Client: My target is a TPR-like protein from leotiomyceta, possibly a single domain of it.

Target: MANLAATYGNQGRWKEAEELEVQVMESRRRVLRQEHPDMLTSMANLTVTYKNQGRWKEAEELEVQVMEMRKRVLGQEHPSTLNNMANLAVTYRNQGRWKEAEELFVQVIEMRKRVLGQEHPSTLNSIANLTATYRNQG

Starting minibinder: DPDRVQAVIVPERYRLDGEDRLVYLVNVSTPADSLGSIEMLFRSEDDAERAASILRGRRMSPAVLREARALRR

Predicted complex (target, then binder):
């Protein structure tokens, strides 16, 4: 079920993907703790579906929930937590919220340099995203 | 190339029911990703590495994602 939902989303059938992902998430919520890694992964992938549908506020709200749970369970500087922070920054950027996006990207870059190293692909992606943020609107 | 897939494997240690559990998150993105990253969760590091190998350097597509996800068994 989870694989089908993600497959539909990537094939551009976002409404079908949302229905399947919500169904999987609700089923998991009944049997798993909210902080279970399968639950967090389901929620994170649903945010991508929301963003593809232009539902930025719903994506943001869900991304904040996942980020907060990962901060508590994995730690603030854990690579998965930093991935959530980076994804939230992308959400802010797509909403035109440049200052909030910049603040998050700067934090993510600092932490990724320390945790993963300066030349790690994730660190370089964060730097590229911040640079693009500056060049698009300054 | 901004459309080429990057796949990063992230070990995640959870404390569930008083026990430490180790899973492997494959974070899938492209440099030009305007929607953020997609996540695949594996219980085996070998499966995560095989999935990442399938993904890396390819263009993002439903077929490539489906192939990588099939390793989750």
């Amino acid at each position: 079920m989870a694989n089908l939902a993600a497959t539909y989303g990537n094939q551009g059938r976002w409404k079908e993907a949302e229905e399947l992902e919500v169904q999987v998430m609700e089923s998991r919520r009944r049997v798993l703790r909210q902080e279970h890694p399968d639950m967090l992964t389901s929620m994170a992938n649903l945010t991508v579906t929301y963003k593809n549908q232009g539902r930025w506020k719903e994506a943001e709200e869900l991304e904040v929930q996942v980020m907060e749970m990962r901060k508590r369970v994995l730690g603030q500087e854990h690579p998965s937590t930093l991935n959530n922070m980076a994804n939230l920054a992308v959400t802010y950027r797509n909403q035109g919220r440049w200052k909030e996006a910049e603040e998050l990207f700067v934090q993510v870059i600092e932490m990724r340099k320390r945790v993963l190293g300066q030349e790690h692909p994730s660190t370089l992606n964060s730097i590229a995203n911040l640079t693009a943020t500056y060049r698009n609107q300054g | 190339d901004p459309d080429r897939v990057q796949a990063v494997i992230v070990p995640e240690r959870y404390r569930l029911d008083g026990e430490d559990r180790l899973v492997y998150l494959v974070n899938v993105s492209t440099p030009a990703d305007s929607l953020g990253s997609i996540e695949m969760l594996f219980r085996s590091e070998d499966d995560a590495e095989r999935a990442a190998s399938i993904l890396r350097g390819r263009r993002m597509s439903p077929a490539v994602l489906r192939e990588a996800r099939a390793l989750r068994r």

How does this design sit?

Consultant: The structures here are models, so every effect on binding is a prediction rather than a measurement. The binder lays its strands across the target's helices and loops. On its first strand, Y14 rests against target P37, L40, V73 and L74, while E12 hydrogen-bonds to target S80. A binder loop carrying S34, L35 and S37 bonds to target N94, K51 and N87, respectively. Binder E39 and R43 form salt bridges with target R70 and D38.

Client: What does E39->F do?

Consultant: Predicted affinity falls sharply. In the template, meaning the best design so far, this third-strand glutamate pairs with target R70, and its backbone bonds to target N45. The mutant has no reliable pose, probably because a bulky, uncharged ring cannot satisfy this polar site.

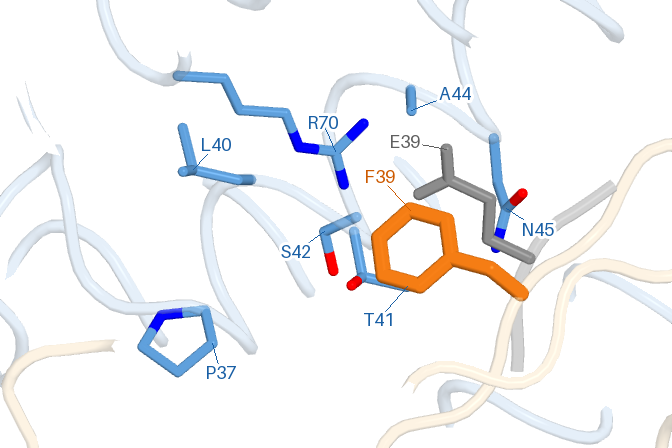
E39->F overlaid on the template's pose near target T41, N45 and R70, with the old side chain gray, the new one orange and target residues blue. These views use one predicted model apiece and draw its polar contacts as dashes; the description keeps to bonds found in a majority of the models.

Client: And D33->S?

Consultant: Predicted affinity holds steady. The loop aspartate only grazes target V90 and R93, and serine grazes R93 and N129, so the negative charge seems dispensable. The template stays.

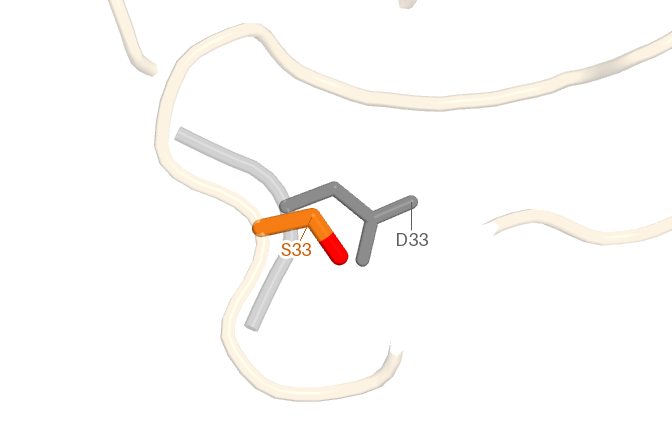
D33->S, with no target residue near enough to be drawn.

Client: How does V10->M fare?

Consultant: It leaves predicted affinity about level. Valine on the first strand lies against target P79. Methionine keeps that contact and reaches target N83 too, but the extra reach brings no evident benefit, and valine stays.

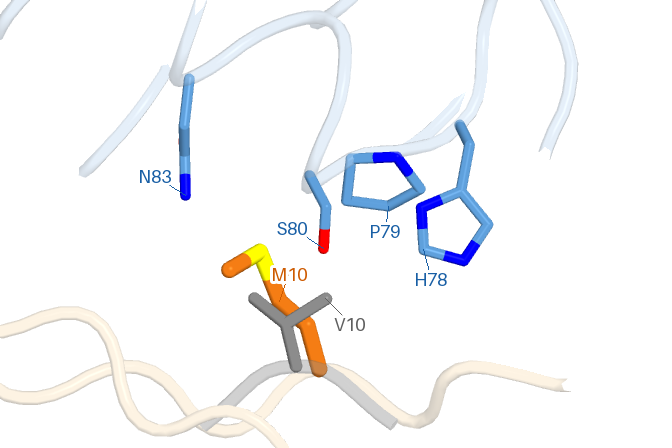
V10->M beside target H78, P79, S80 and N83.

Client: What about I38->Q?

Consultant: Predicted affinity rises, and this mutant becomes the template. Isoleucine on the third strand brushes target N45, whereas glutamine brushes target N10. Elsewhere, binder R72 gains a hydrogen bond to target N3. An amide may suit these asparagine-rich surroundings, though such light contacts hardly explain the gain.

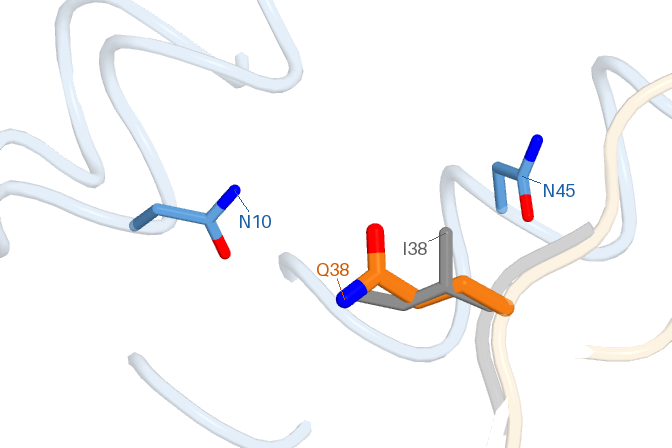
I38->Q with target N10 and N45.

Client: What happens with G36->S?

Consultant: There is a steep fall in predicted affinity. The loop glycine skims target N87 and V90, while serine skims V48. Binder S34, Q6 and V8 lose their contacts with target N94, N125 and H120, respectively. The loop may need glycine's small size or backbone freedom to seat its neighbors.

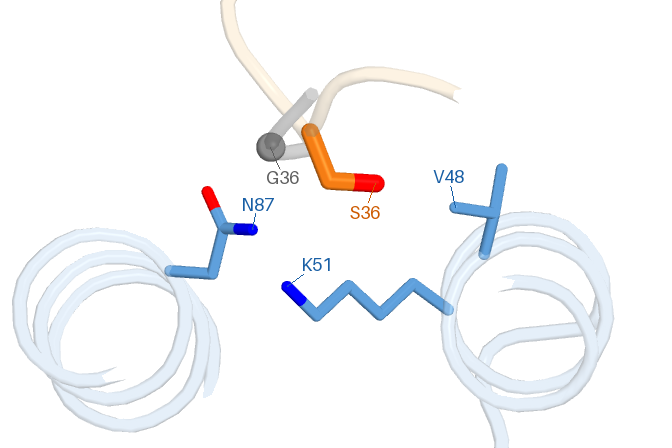
G36->S near target V48, K51 and N87.

Client: And next door, L35->W?

Consultant: Predicted affinity falls. Leucine lies against target W56, with its backbone bonded to target K51. Tryptophan keeps both, leans on K51 and N52, and hydrogen-bonds to N52. However, binder S37 loses a bond to target N87, and binder R72 its bond to N3. The large ring probably makes local contacts at the expense of the wider fit.

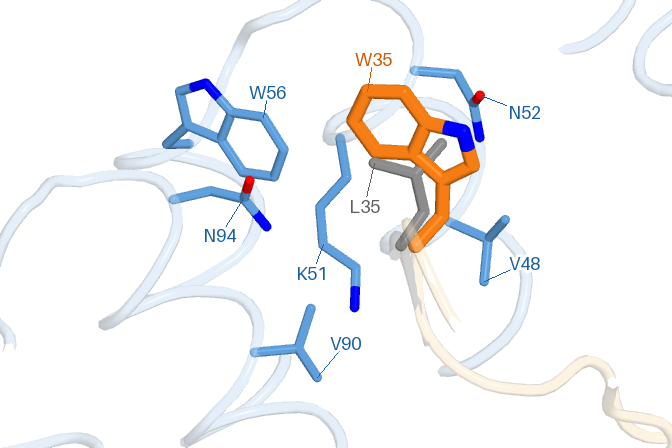
L35->W among target K51, N52 and W56.

Client: What comes of L41->M?

Consultant: This change lowers predicted affinity. Leucine on the third strand covers target P37, D38 and T41, but methionine misses P37. The binder's second helix also loses its contacts through L65 and R69, and R72 lets go of target N3. Leucine's branched shape may fill this spot better.

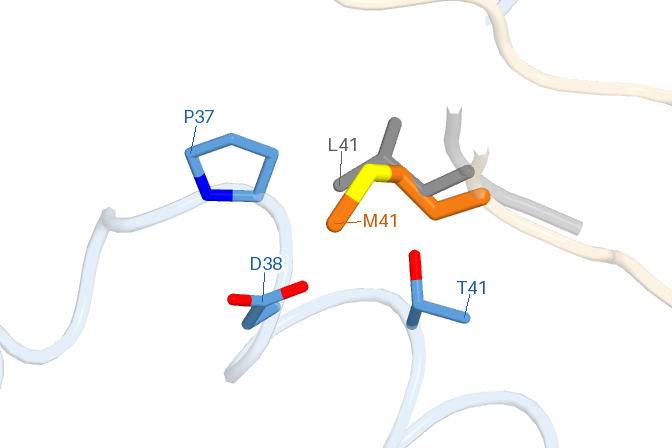
L41->M against target P37, D38 and T41.

Client: What about R69->Q?

Consultant: Predicted affinity is essentially unchanged, so arginine remains. It rests on target A6 from the second helix, while glutamine just grazes target N3. The bond from binder R72 to N3 disappears too, suggesting that neither contact matters much.

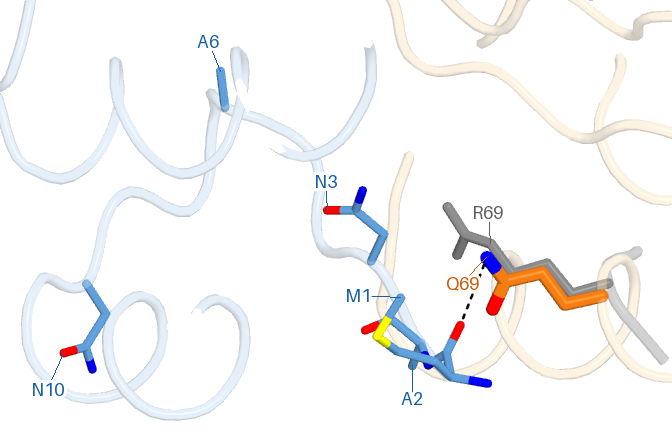
R69->Q near target N3, A6 and N10.

Client: How does L25->N do?

Consultant: Predicted affinity rises, making this the new template. On the second strand, both leucine and asparagine make only glancing contact with target T41, R70 and S80, and binder L65 and R69 actually lose their packing. The contacts don't account for the gain, though a small polar group plausibly suits those polar neighbors.

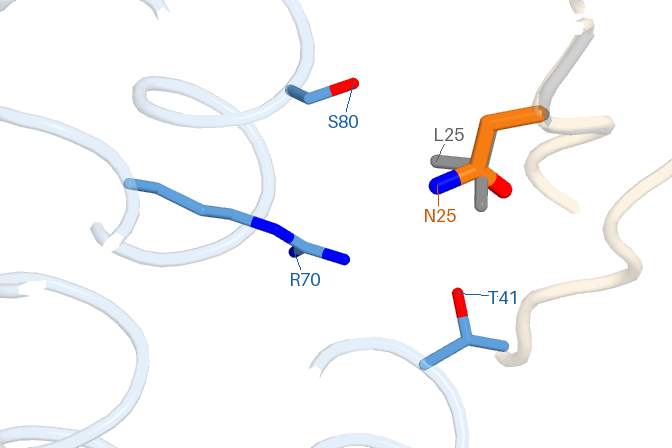
L25->N with target T41, R70 and S80.

Client: And L16->M?

Consultant: Predicted affinity hardly moves. Either side chain lies against target H36 and P37 from the first strand, so this spot appears to accept both hydrophobic shapes. Leucine stays.

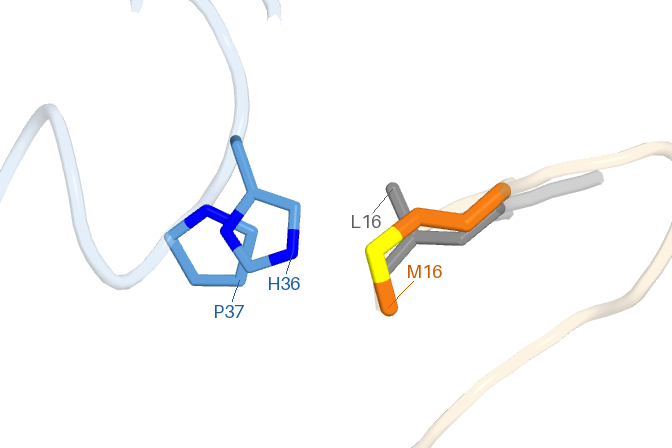
L16->M beside target H36 and P37.

Client: What does R43->Y do?

Consultant: It raises predicted affinity and is carried into the template. The loop arginine's salt bridge with target D38 gives way to a tyrosine that both hydrogen-bonds to D38 and lies against it. Binder R72 now forms a salt bridge with D38, and binder L41 gains packing on target T41. The benefit may come from adding a ring while the aspartate still has a positive partner.

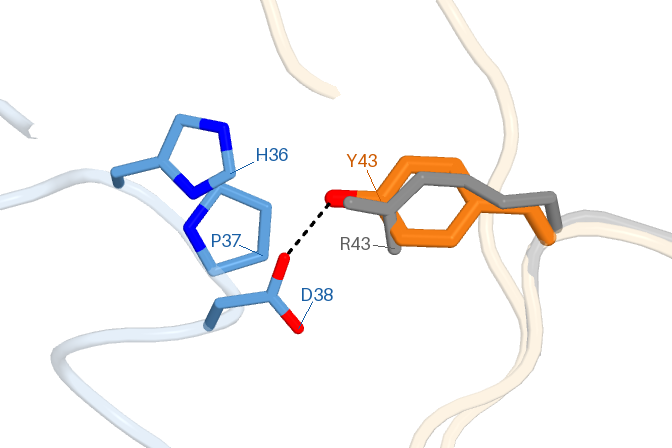
R43->Y near target H36, P37 and D38.

Client: What about P62->M?

Consultant: Predicted affinity falls. Proline in the second helix sits against target N10, while methionine finds no stable contact. The pose shifts, and binder V10 comes off target S80. The compact, rigid ring probably helps position this helix.

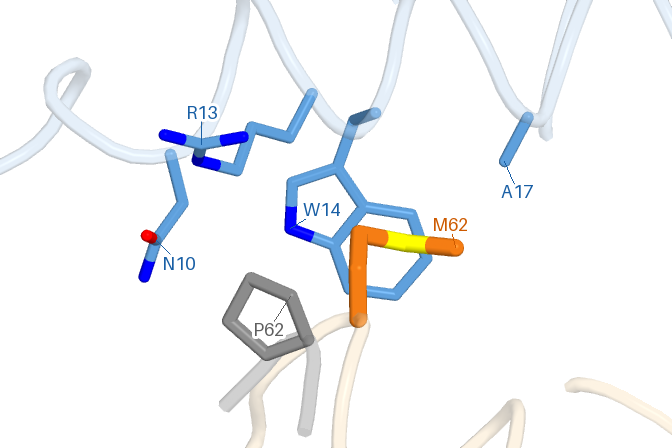
P62->M near target N10, R13 and W14.

Client: And R66->L, in the same helix?

Consultant: The result is a fall in predicted affinity. Arginine merely brushes target T7, and leucine makes no lasting contact. The binder shifts, its first strand picking up new packing but losing other contacts, including the backbone bond from P11 to target H78. Such a faint original contact doesn't explain that movement.

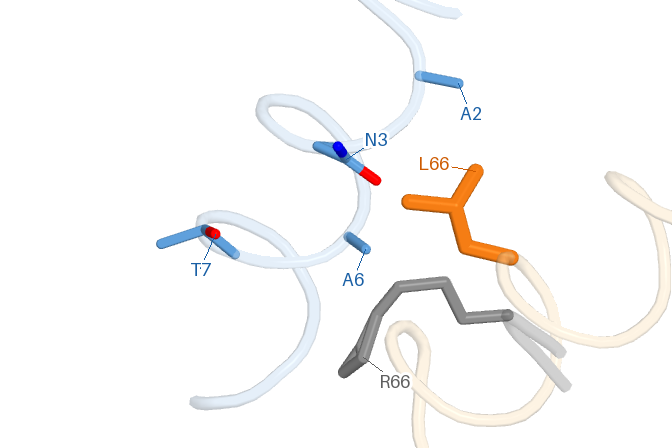
R66->L near target N3, A6 and T7.

Client: How does N27->R fare?

Consultant: Predicted affinity falls. The second-strand asparagine only skims target N83, whereas arginine presses against it and hydrogen-bonds to it. Meanwhile, binder Q6, V8 and V10 lose hold of target N125, H120 and P79. The longer side chain may push the first strand away.

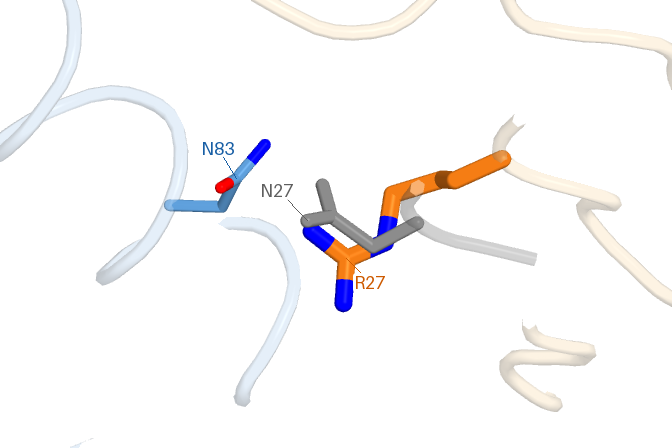
N27->R beside target N83.

Client: What happens with Q38->I?

Consultant: Restoring isoleucine lowers predicted affinity. In the current template, glutamine lies against target V48, while isoleucine just brushes target N45. Binder N27 gains a bond to target N83, but binder S37 loses one to N87 and V10 leaves S80. Glutamine is thus favored in both backgrounds, perhaps for its reach as well as its polarity.

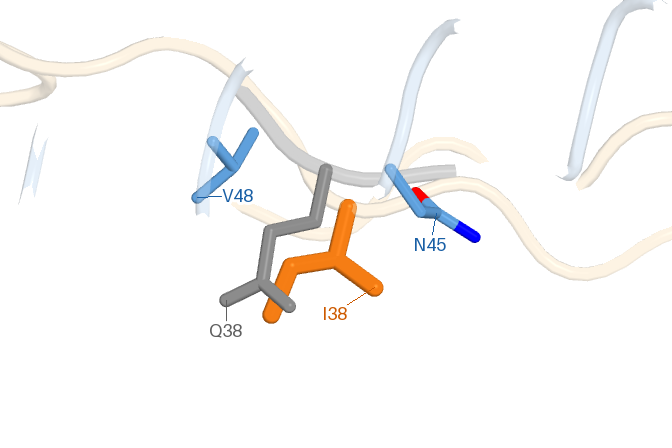
Q38->I with target N45 and V48.

Client: And L65->A?

Consultant: Predicted affinity falls a long way. In the present template, this second-helix leucine rests on target N10. Alanine keeps no steady contact, and the binder adopts a different pose. Leucine's bulk may brace the helix against the target, support the binder's own fold, or both.

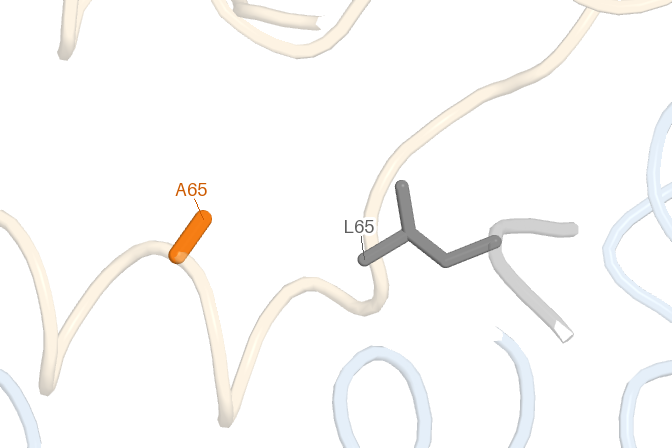
L65->A with the old binder overlaid on the mutant's pose and no target residue near enough to be drawn.

Client: What about L35->M?

Consultant: Predicted affinity stays much the same, so leucine is kept. Methionine preserves the backbone bond to target K51 and the contact with W56, trading packing on N52 for K51. A flexible chain of similar size seems to fit where the bulkier tryptophan is costly.

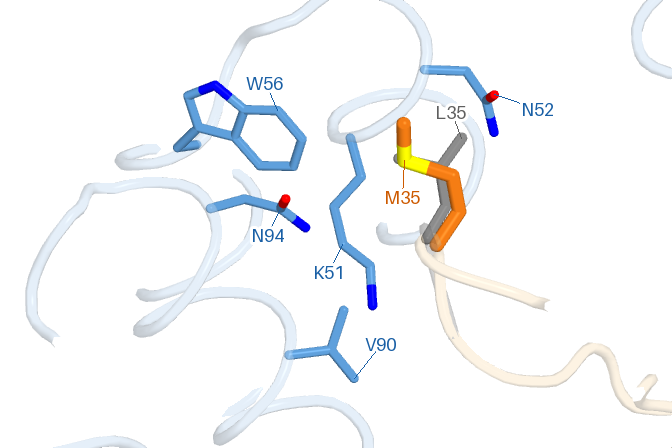
L35->M among target K51, N52 and W56.

Client: Which design comes out best overall?

Consultant: The template carrying L25->N/I38->Q/R43->Y. Its predicted affinity is far above that of the start, and its interface is modelled with confidence.

Final design: DPDRVQAVIVPERYRLDGEDRLVYNVNVSTPADSLGSQEMLFYSEDDAERAASILRGRRMSPAVLREARALRR

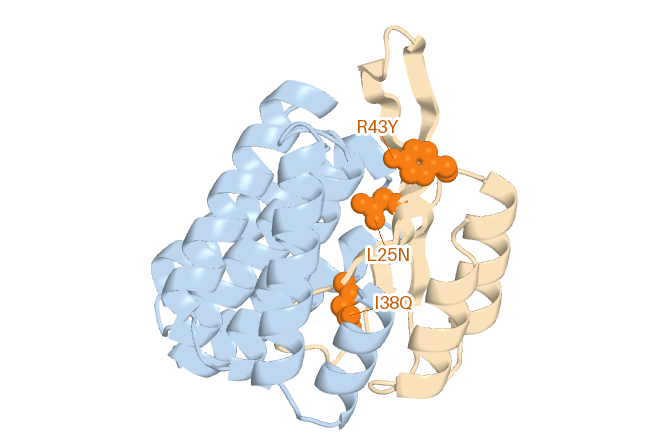
The final complex, with the target pale blue, the binder pale orange and the side chains that differ from the start as orange spheres.

Client: So what does this target want from a binder?

Consultant: The predictions favor hydrophobic cover around target P37, with polar partners nearby. Binder L41 supplies branched packing there, and position 16 accepts leucine or methionine. Y14 and V23 share that patch, and E12 bonds to target S80, though these positions are untested. Binder E39 provides the negative charge for target R70, while Y43 and R72 together engage target D38. The amides N25 and Q38 are preferred to the aliphatic residues they replace.

In the binder loop, the models favor glycine at 36 and a medium-sized hydrophobic residue at 35 against target W56. On the second helix, they favor P62 and L65 against target N10, with arginine kept at 66. Positions 10, 33 and 69 tolerate the changes tried.

They disfavor phenylalanine at 39, serine at 36 and alanine at 65 most strongly. They also argue against added bulk at 27 and 35, where a new hydrogen bond comes with lost contacts elsewhere and lower predicted affinity.